Designing a nanobody against a cullin neddylation domain

An arginine stands out on the target's surface, on a strand just past a loop that carries an oppositely charged aspartate. With a neighbouring strand and helices, it forms the site for a nanobody against this cullin neddylation domain-containing protein from Peronosporaceae. All structures and effects here come from computation, and none has been measured in the laboratory.

Target sequence: MLTNCSPKVVKVATREVEEDRKMALQASIVRVLKTRRDILEPQLMIEVAEMLVSQFVPTATAIKQNVEILIQKEYLRRHESDPTRFLYAA

Starting nanobody: EVQLVESGGGLVQAGGSLGLSCSASGLTFSLSIMGWYRQAPGKQREFVARILNPDYIFYADTVKGRFTISRDNAKNTVYLQMNSLKPEDTAVYYCSSVDRRSREYWGQGTLVTVSS

Predicted starting complex, target first:
Amino acid sequence: MLTNCSPKVVKVATREVEEDRKMALQASIVRVLKTRRDILEPQLMIEVAEMLVSQFVPTATAIKQNVEILIQKEYLRRHESDPTRFLYAA
Amino acid sequence: EVQLVESGGGLVQAGGSLGLSCSASGLTFSLSIMGWYRQAPGKQREFVARILNPDYIFYADTVKGRFTISRDNAKNTVYLQMNSLKPEDTAVYYCSSVDRRSREYWGQGTLVTVSS
Repeated sequence: MLTNCSPKVVKVATREVEEDRKMALQASIVRVLKTRRDILEPQLMIEVAEMLVSQFVPTATAIKQNVEILIQKEYLRRHESDPTRFLYAA
Repeated sequence: EVQLVESGGGLVQAGGSLGLSCSASGLTFSLSIMGWYRQAPGKQREFVARILNPDYIFYADTVKGRFTISRDNAKNTVYLQMNSLKPEDTAVYYCSSVDRRSREYWGQGTLVTVSS
């Protein structure tokens, strides 16, 4: 009698998978901003996660990192007095 | 019909404390992002605090450590506890709500005056 408890398989994302996820995150963030024009951070995180659920589950850290990249590229900006509010800039 | 009604404003001396509350109706409160803004005479409305849940609370730098936002979903009420008040905290304080469709709603405001 052998009960097989398979070890949890930890898949290490390859560099190509990580780049594809980064591109998908950035595209989703821009799409949400184009639609909403003005959005709060927690709502942005919800909408981005919902758009990507069939592909992967993004972490809050990954979304925040890609938001910063897109701010640097001038696709969006932070509200001048509320850092949790994003505005479409492009 | 969404309604947000602030209360608790008044006159308080510098260094004092004051608690604001905002009763909400006509919305799904537990799913709404609640917040406080303020507008001093001659100034633009500025962000004060925001809460979605206990794990997402954010404050403007000017009020961190002095103000505490909280909510009671059973009472459809959001609170702003203001401690160590300064004359520059004098403003009309507005409650805000953002629903799941990113629609933003505002209360009529409650005046807080901090005297030196």

Numbering runs sequentially along each chain and follows no antibody scheme. Every swap is in the binder, and each design is built on and compared with the incumbent, the best design so far.

Problem. What does R100L, in CDR3, do to the starting nanobody?

Solution. Predicted binding is sharply reduced. Arg100 forms a salt bridge with the target's helical Glu50, and its backbone hydrogen-bonds to target Gln43. Leucine offers no charge to pair with the glutamate, which may be why the complex cannot be modelled reliably.

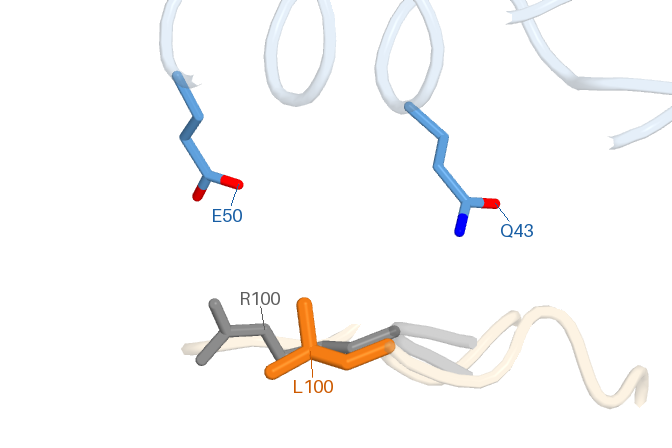
R100L near target Gln43 and Glu50, with the old side chain in gray, the new one in orange and target residues in blue. Each close-up shows one of several predicted models, with close polar atoms joined by dashes; some don't hold up in repeat predictions, and the text doesn't count them.

Problem. How does E104Q, also in CDR3, fare?

Solution. This swap is predicted to be very harmful. Glu104 forms a salt bridge with the target's strand arginine, Arg85. Glutamine is similar in shape but neutral, and no dependable binding position emerges, suggesting that the charge matters.

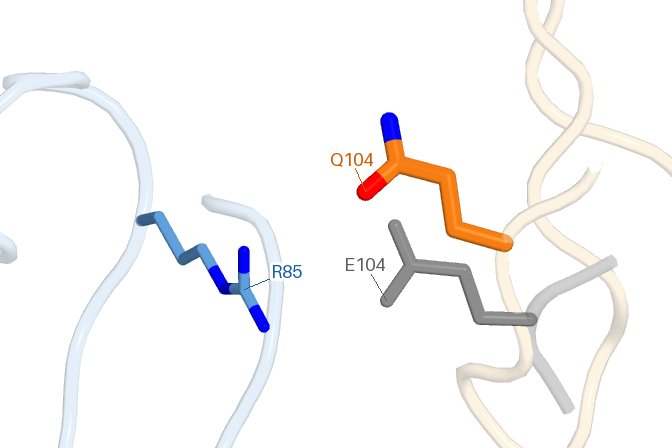
E104Q beside target Arg85.

Problem. What follows from S102N in CDR3?

Solution. Predicted binding is improved, and this design becomes the incumbent. Ser102 only grazes target Arg36, Ile39, Gln43 and Glu47. Asparagine rests against Arg36 and hydrogen-bonds to the backbone of target Asp38, so its longer amide side chain seems to reach a strand that serine cannot.

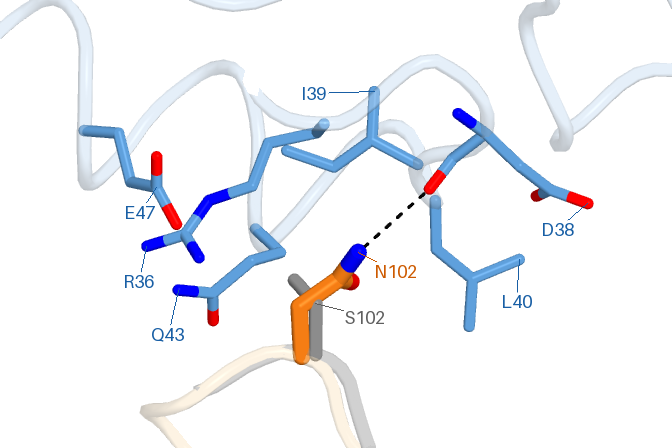
S102N among target Arg36, Asp38, Ile39, Leu40, Gln43 and Glu47.

Problem. What is the effect of Y56F, in CDR2?

Solution. The swap greatly reduces predicted binding. Tyr56 just brushes target Pro42, whereas phenylalanine lies against both Pro42 and Met45. The chemical difference is a lost hydroxyl, but these contacts do not explain the drop.

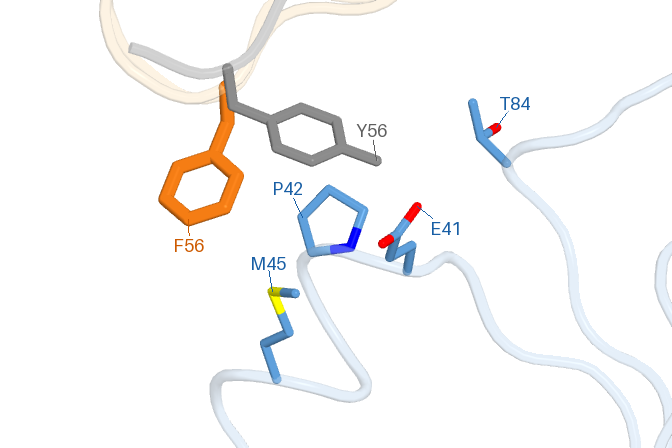
Y56F near target Glu41, Pro42, Met45 and Thr84.

Problem. With Asn102 in place, how does E104Q do?

Solution. Again, predicted binding is strongly reduced. Glutamine cannot keep the salt bridge from Glu104 to target Arg85, and the binder's placement becomes uncertain. The added contacts of Asn102 apparently do not compensate.

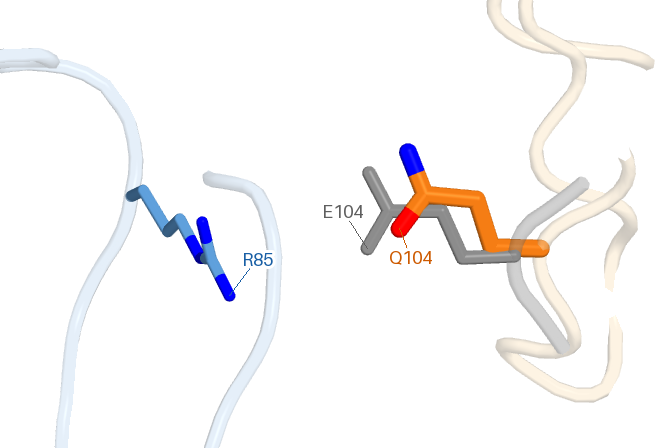
E104Q next to target Arg85.

Problem. What happens with R100M in CDR3?

Solution. Methionine is predicted to be very harmful, and no trustworthy complex is obtained. It is long and flexible like arginine but cannot form the salt bridge with target Glu50, so reach alone appears insufficient.

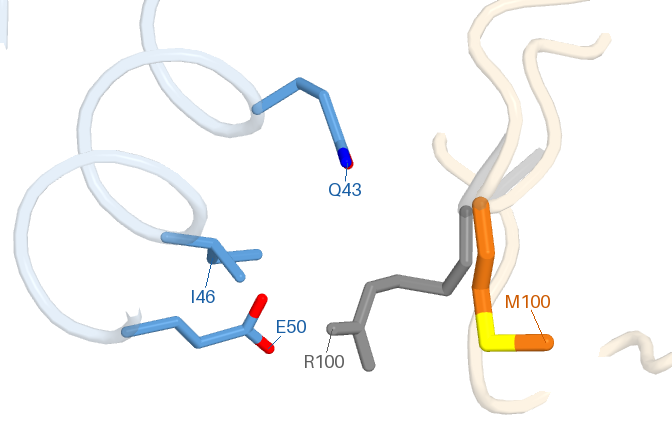
R100M near target Gln43, Ile46 and Glu50.

Problem. And R100W, at the same position?

Solution. Predicted binding is again greatly reduced, with the binding position left unresolved. A broad, neutral ring seems no substitute for the charge that Arg100 presents to target Glu50.

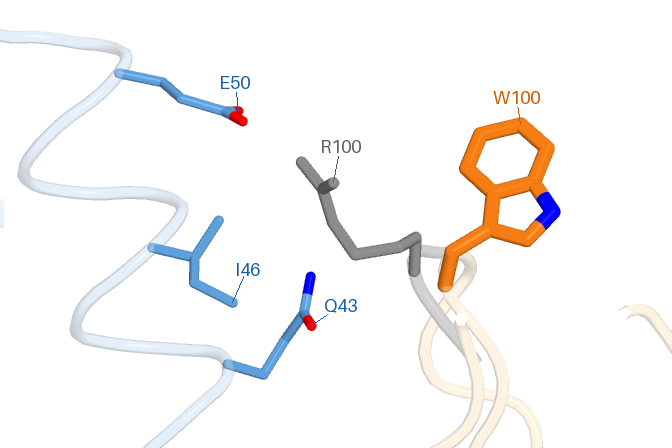
R100W with target Gln43, Ile46 and Glu50.

Problem. How does R101A, one step along CDR3, compare?

Solution. It is predicted to be helpful and joins Asn102 in the new incumbent. Arg101 makes only glancing contact with target Arg36, while Ala101 hydrogen-bonds to that residue through its backbone. Removing a long positive side chain near another arginine plausibly lets the loop settle closer.

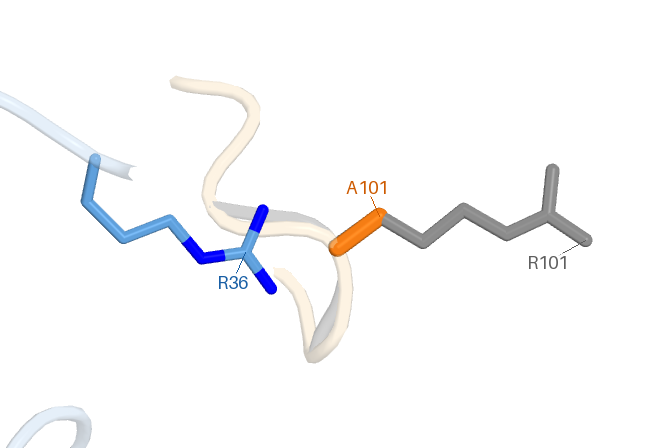
R101A beside target Arg36.

Problem. What does R50I, in CDR2, bring?

Solution. Predicted binding is essentially unchanged, and the incumbent stays. Arg50 lies against target Leu40, forms a salt bridge with Asp82 and hydrogen-bonds to Thr84, but it also sits near the like charge of Arg85. Isoleucine instead touches target Pro42 and Thr84.

In the binder's framework, Tyr37 now nestles against target Asp82, while Phe47 meets Pro83 and makes a backbone-to-backbone hydrogen bond with Ser81. These gains, with relief from repulsion, may offset the lost polar bonds.

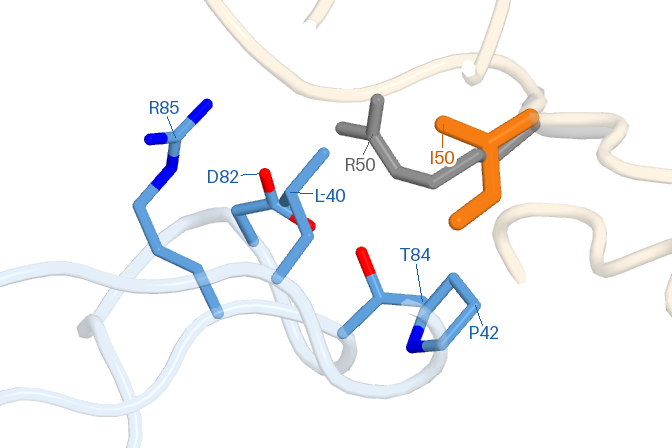
R50I among target Leu40, Pro42, Asp82, Thr84 and Arg85.

Problem. What about R50Y?

Solution. Tyrosine is predicted to be very harmful, leaving no reliable model of the complex. The salt bridge from Arg50 to target Asp82 is forfeited, but isoleucine gives that up too, so a poor fit of the rigid ring is the likelier cause.

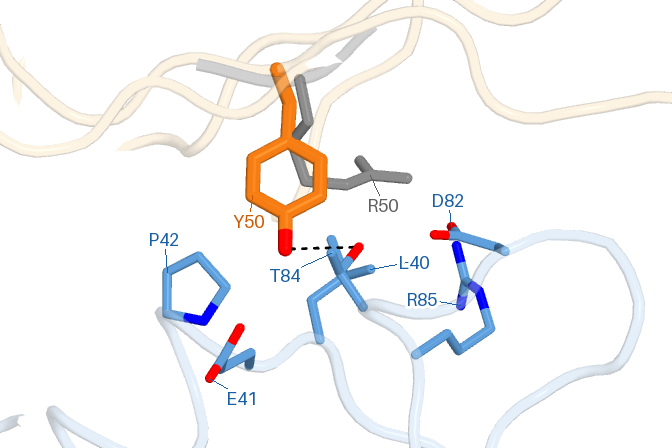
R50Y among target Leu40, Glu41, Pro42, Asp82, Thr84 and Arg85.

Problem. How does D99W, in CDR3, turn out?

Solution. Predicted binding is severely reduced, and the binder finds no convincing position. Asp99 only skims target Gln43, so its contacts offer little explanation. Tryptophan might disturb the shape of the loop that presents Arg100.

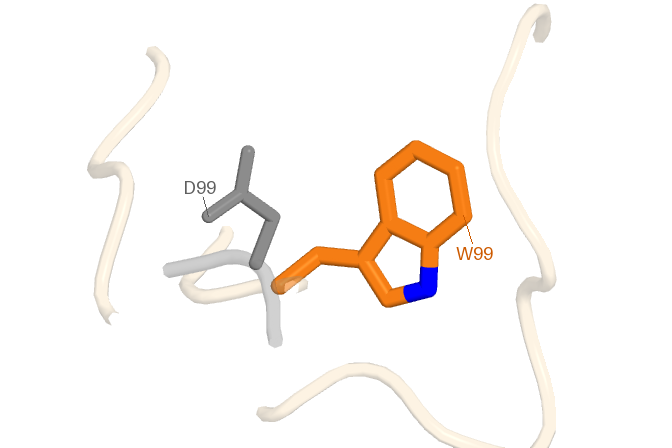
D99W, with no target residue close enough to be drawn.

Problem. What does Y56F do now that the incumbent carries Ala101?

Solution. Once more it is predicted to be very harmful. In this incumbent, Tyr56 hydrogen-bonds to target Glu41 and leans on Glu41 and Pro42. Phenylalanine contacts Pro42 and Met45, and binder Phe47 gains contact with target Thr84. The missing hydroxyl may matter, although the same swap also fares badly in the earlier design, where that bond is not seen.

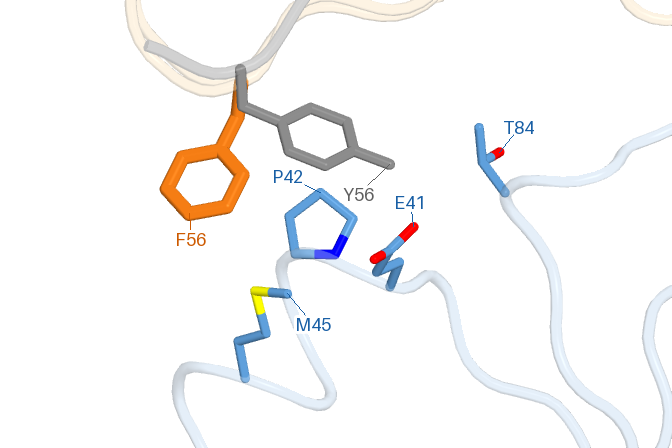
Y56F beside target Glu41, Pro42, Met45 and Thr84.

Problem. What is the result of R50Y + N102D, spanning CDR2 and CDR3?

Solution. The pair greatly reduces predicted binding, and the complex cannot be placed with confidence. Arg50's salt bridge to target Asp82 goes, and Asp102 lacks the amide that Asn102 probably uses to bond to the backbone of target Asp38. R50Y is already very harmful alone in the predictions, so the share of N102D is unknown.

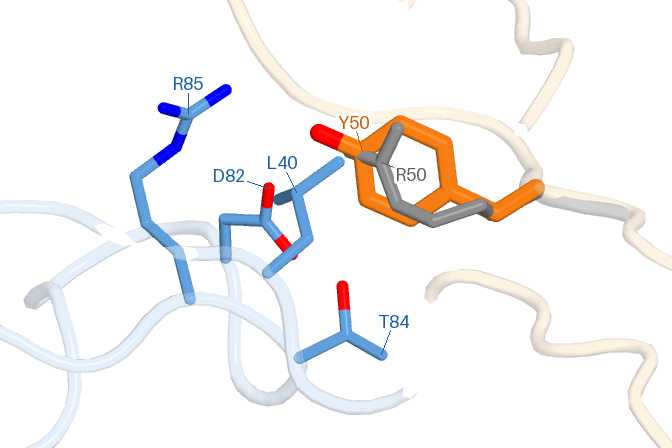
R50Y, with the variant laid onto the earlier design's pose, near target Leu40, Asp82, Thr84 and Arg85.

Problem. How does R100Y + A101R, at adjacent CDR3 positions, fare?

Solution. Predicted binding is much reduced, with no dependable arrangement of the chains. Tyrosine removes the charge facing target Glu50, and arginine returns where Ala101 bonds through its backbone to target Arg36. Both changes run against earlier results, though their effects cannot be separated here.

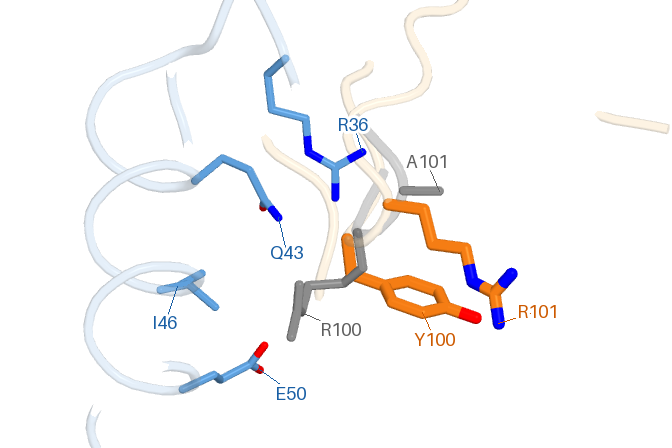
R100Y + A101R near target Arg36, Gln43, Ile46 and Glu50.

Problem. What comes of Y56L in CDR2?

Solution. Leucine is predicted to be very harmful. It loses Tyr56's hydrogen bond to target Glu41 and only grazes Pro42 and Met45. Binder Phe47, Arg50 and Leu52 pick up contacts with target Thr84, Pro42 and Ile46, respectively, while binder Phe58 leaves target Pro83. As with phenylalanine, extra nonpolar contact does not seem to replace tyrosine.

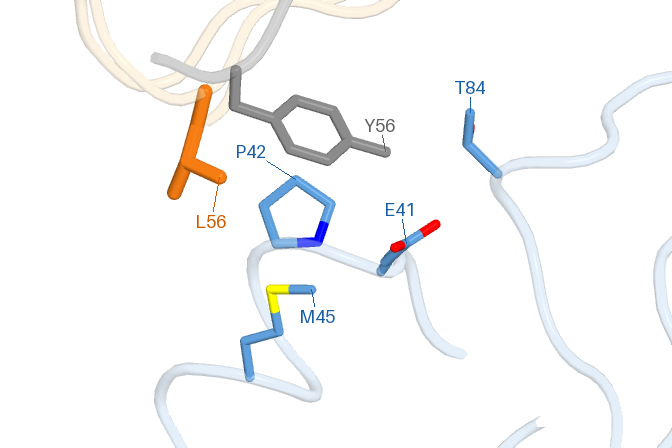
Y56L near target Glu41, Pro42, Met45 and Thr84.

Problem. What does R50N + Y56D, both in CDR2, do?

Solution. Predicted binding is reduced, though less drastically than with Y56L. Asn50 keeps the hydrogen bond to target Thr84 but loses Leu40 and Asp82. Asp56 holds no lasting contact and may be repelled by target Glu41.

Binder Phe58 again leaves target Pro83. However, framework Tyr37 settles against target Asp82, and the backbones of binder Arg45 and Phe47 bond to target Ser81, perhaps cushioning the loss. Neither swap is tested alone.

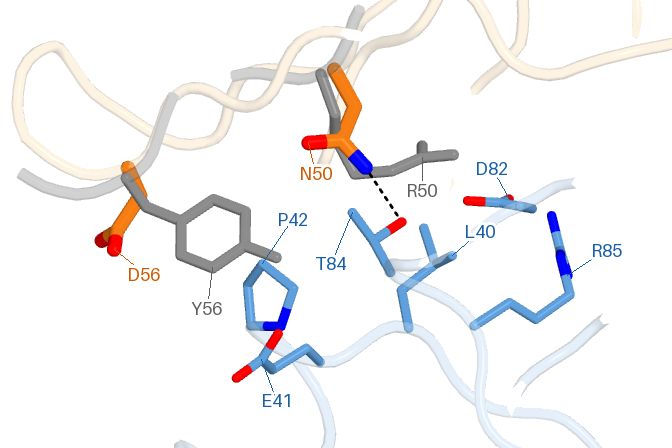
R50N + Y56D among target Leu40, Glu41, Pro42, Asp82, Thr84 and Arg85.

Problem. What is the effect of F58V + V98T, in CDR2 and CDR3?

Solution. Together they are predicted to be helpful, and both enter the incumbent. Phe58 touches target Pro83 and Thr84, while the smaller valine keeps only Thr84. Thr98 adds a hydroxyl and rests against target Leu40 just as the similarly shaped Val98 does. The contacts do not explain the gain, and neither swap can take sole credit.

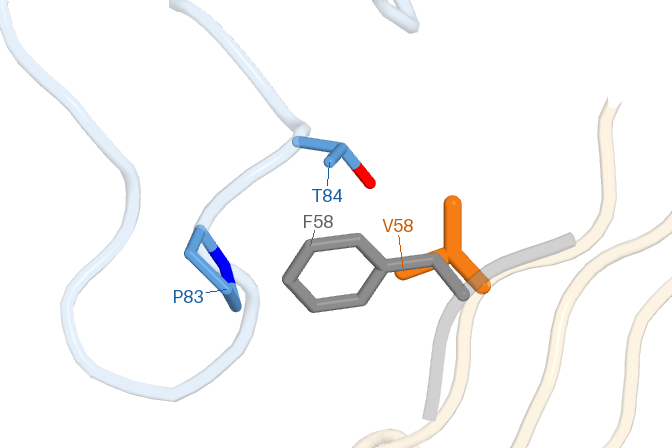
F58V beside target Pro83 and Thr84.

The best design overall is therefore F58V + V98T + R101A + S102N. Its predicted binding is greatly improved over the start, with moderate confidence in the modelled interface.

Final nanobody: EVQLVESGGGLVQAGGSLGLSCSASGLTFSLSIMGWYRQAPGKQREFVARILNPDYIVYADTVKGRFTISRDNAKNTVYLQMNSLKPEDTAVYYCSSTDRANREYWGQGTLVTVSS

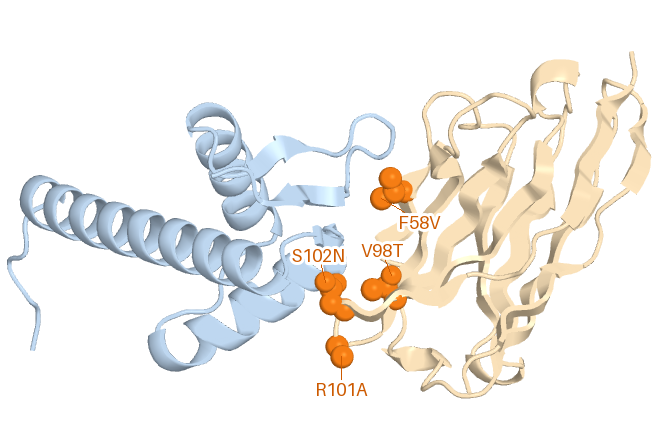
The whole final complex, with the target in pale blue, the binder in pale orange and side chains that differ from the start as orange spheres.

For this target, the predictions favor complementary charges from CDR3: binder Arg100 facing target Glu50, and binder Glu104 facing target Arg85. Near target Arg36 and Asp38, they favor a small residue at binder position 101 and asparagine at 102. Tyrosine is preferred at binder position 56, beside target Glu41 and Pro42.

Binder Ile33 and Thr98 cover target Leu40, while framework Tyr37 hydrogen-bonds to target Asp82 and Arg85 and binder Phe47 lies against Asp82. Those framework contacts and Ile33 are untested, and Thr98 is supported only together with Val58. At binder position 50, isoleucine is predicted to be a harmless alternative to arginine.

The predictions argue against neutral side chains at binder positions 100 and 104, arginine at 101, tyrosine at 50, tryptophan at 99, and phenylalanine or leucine at 56.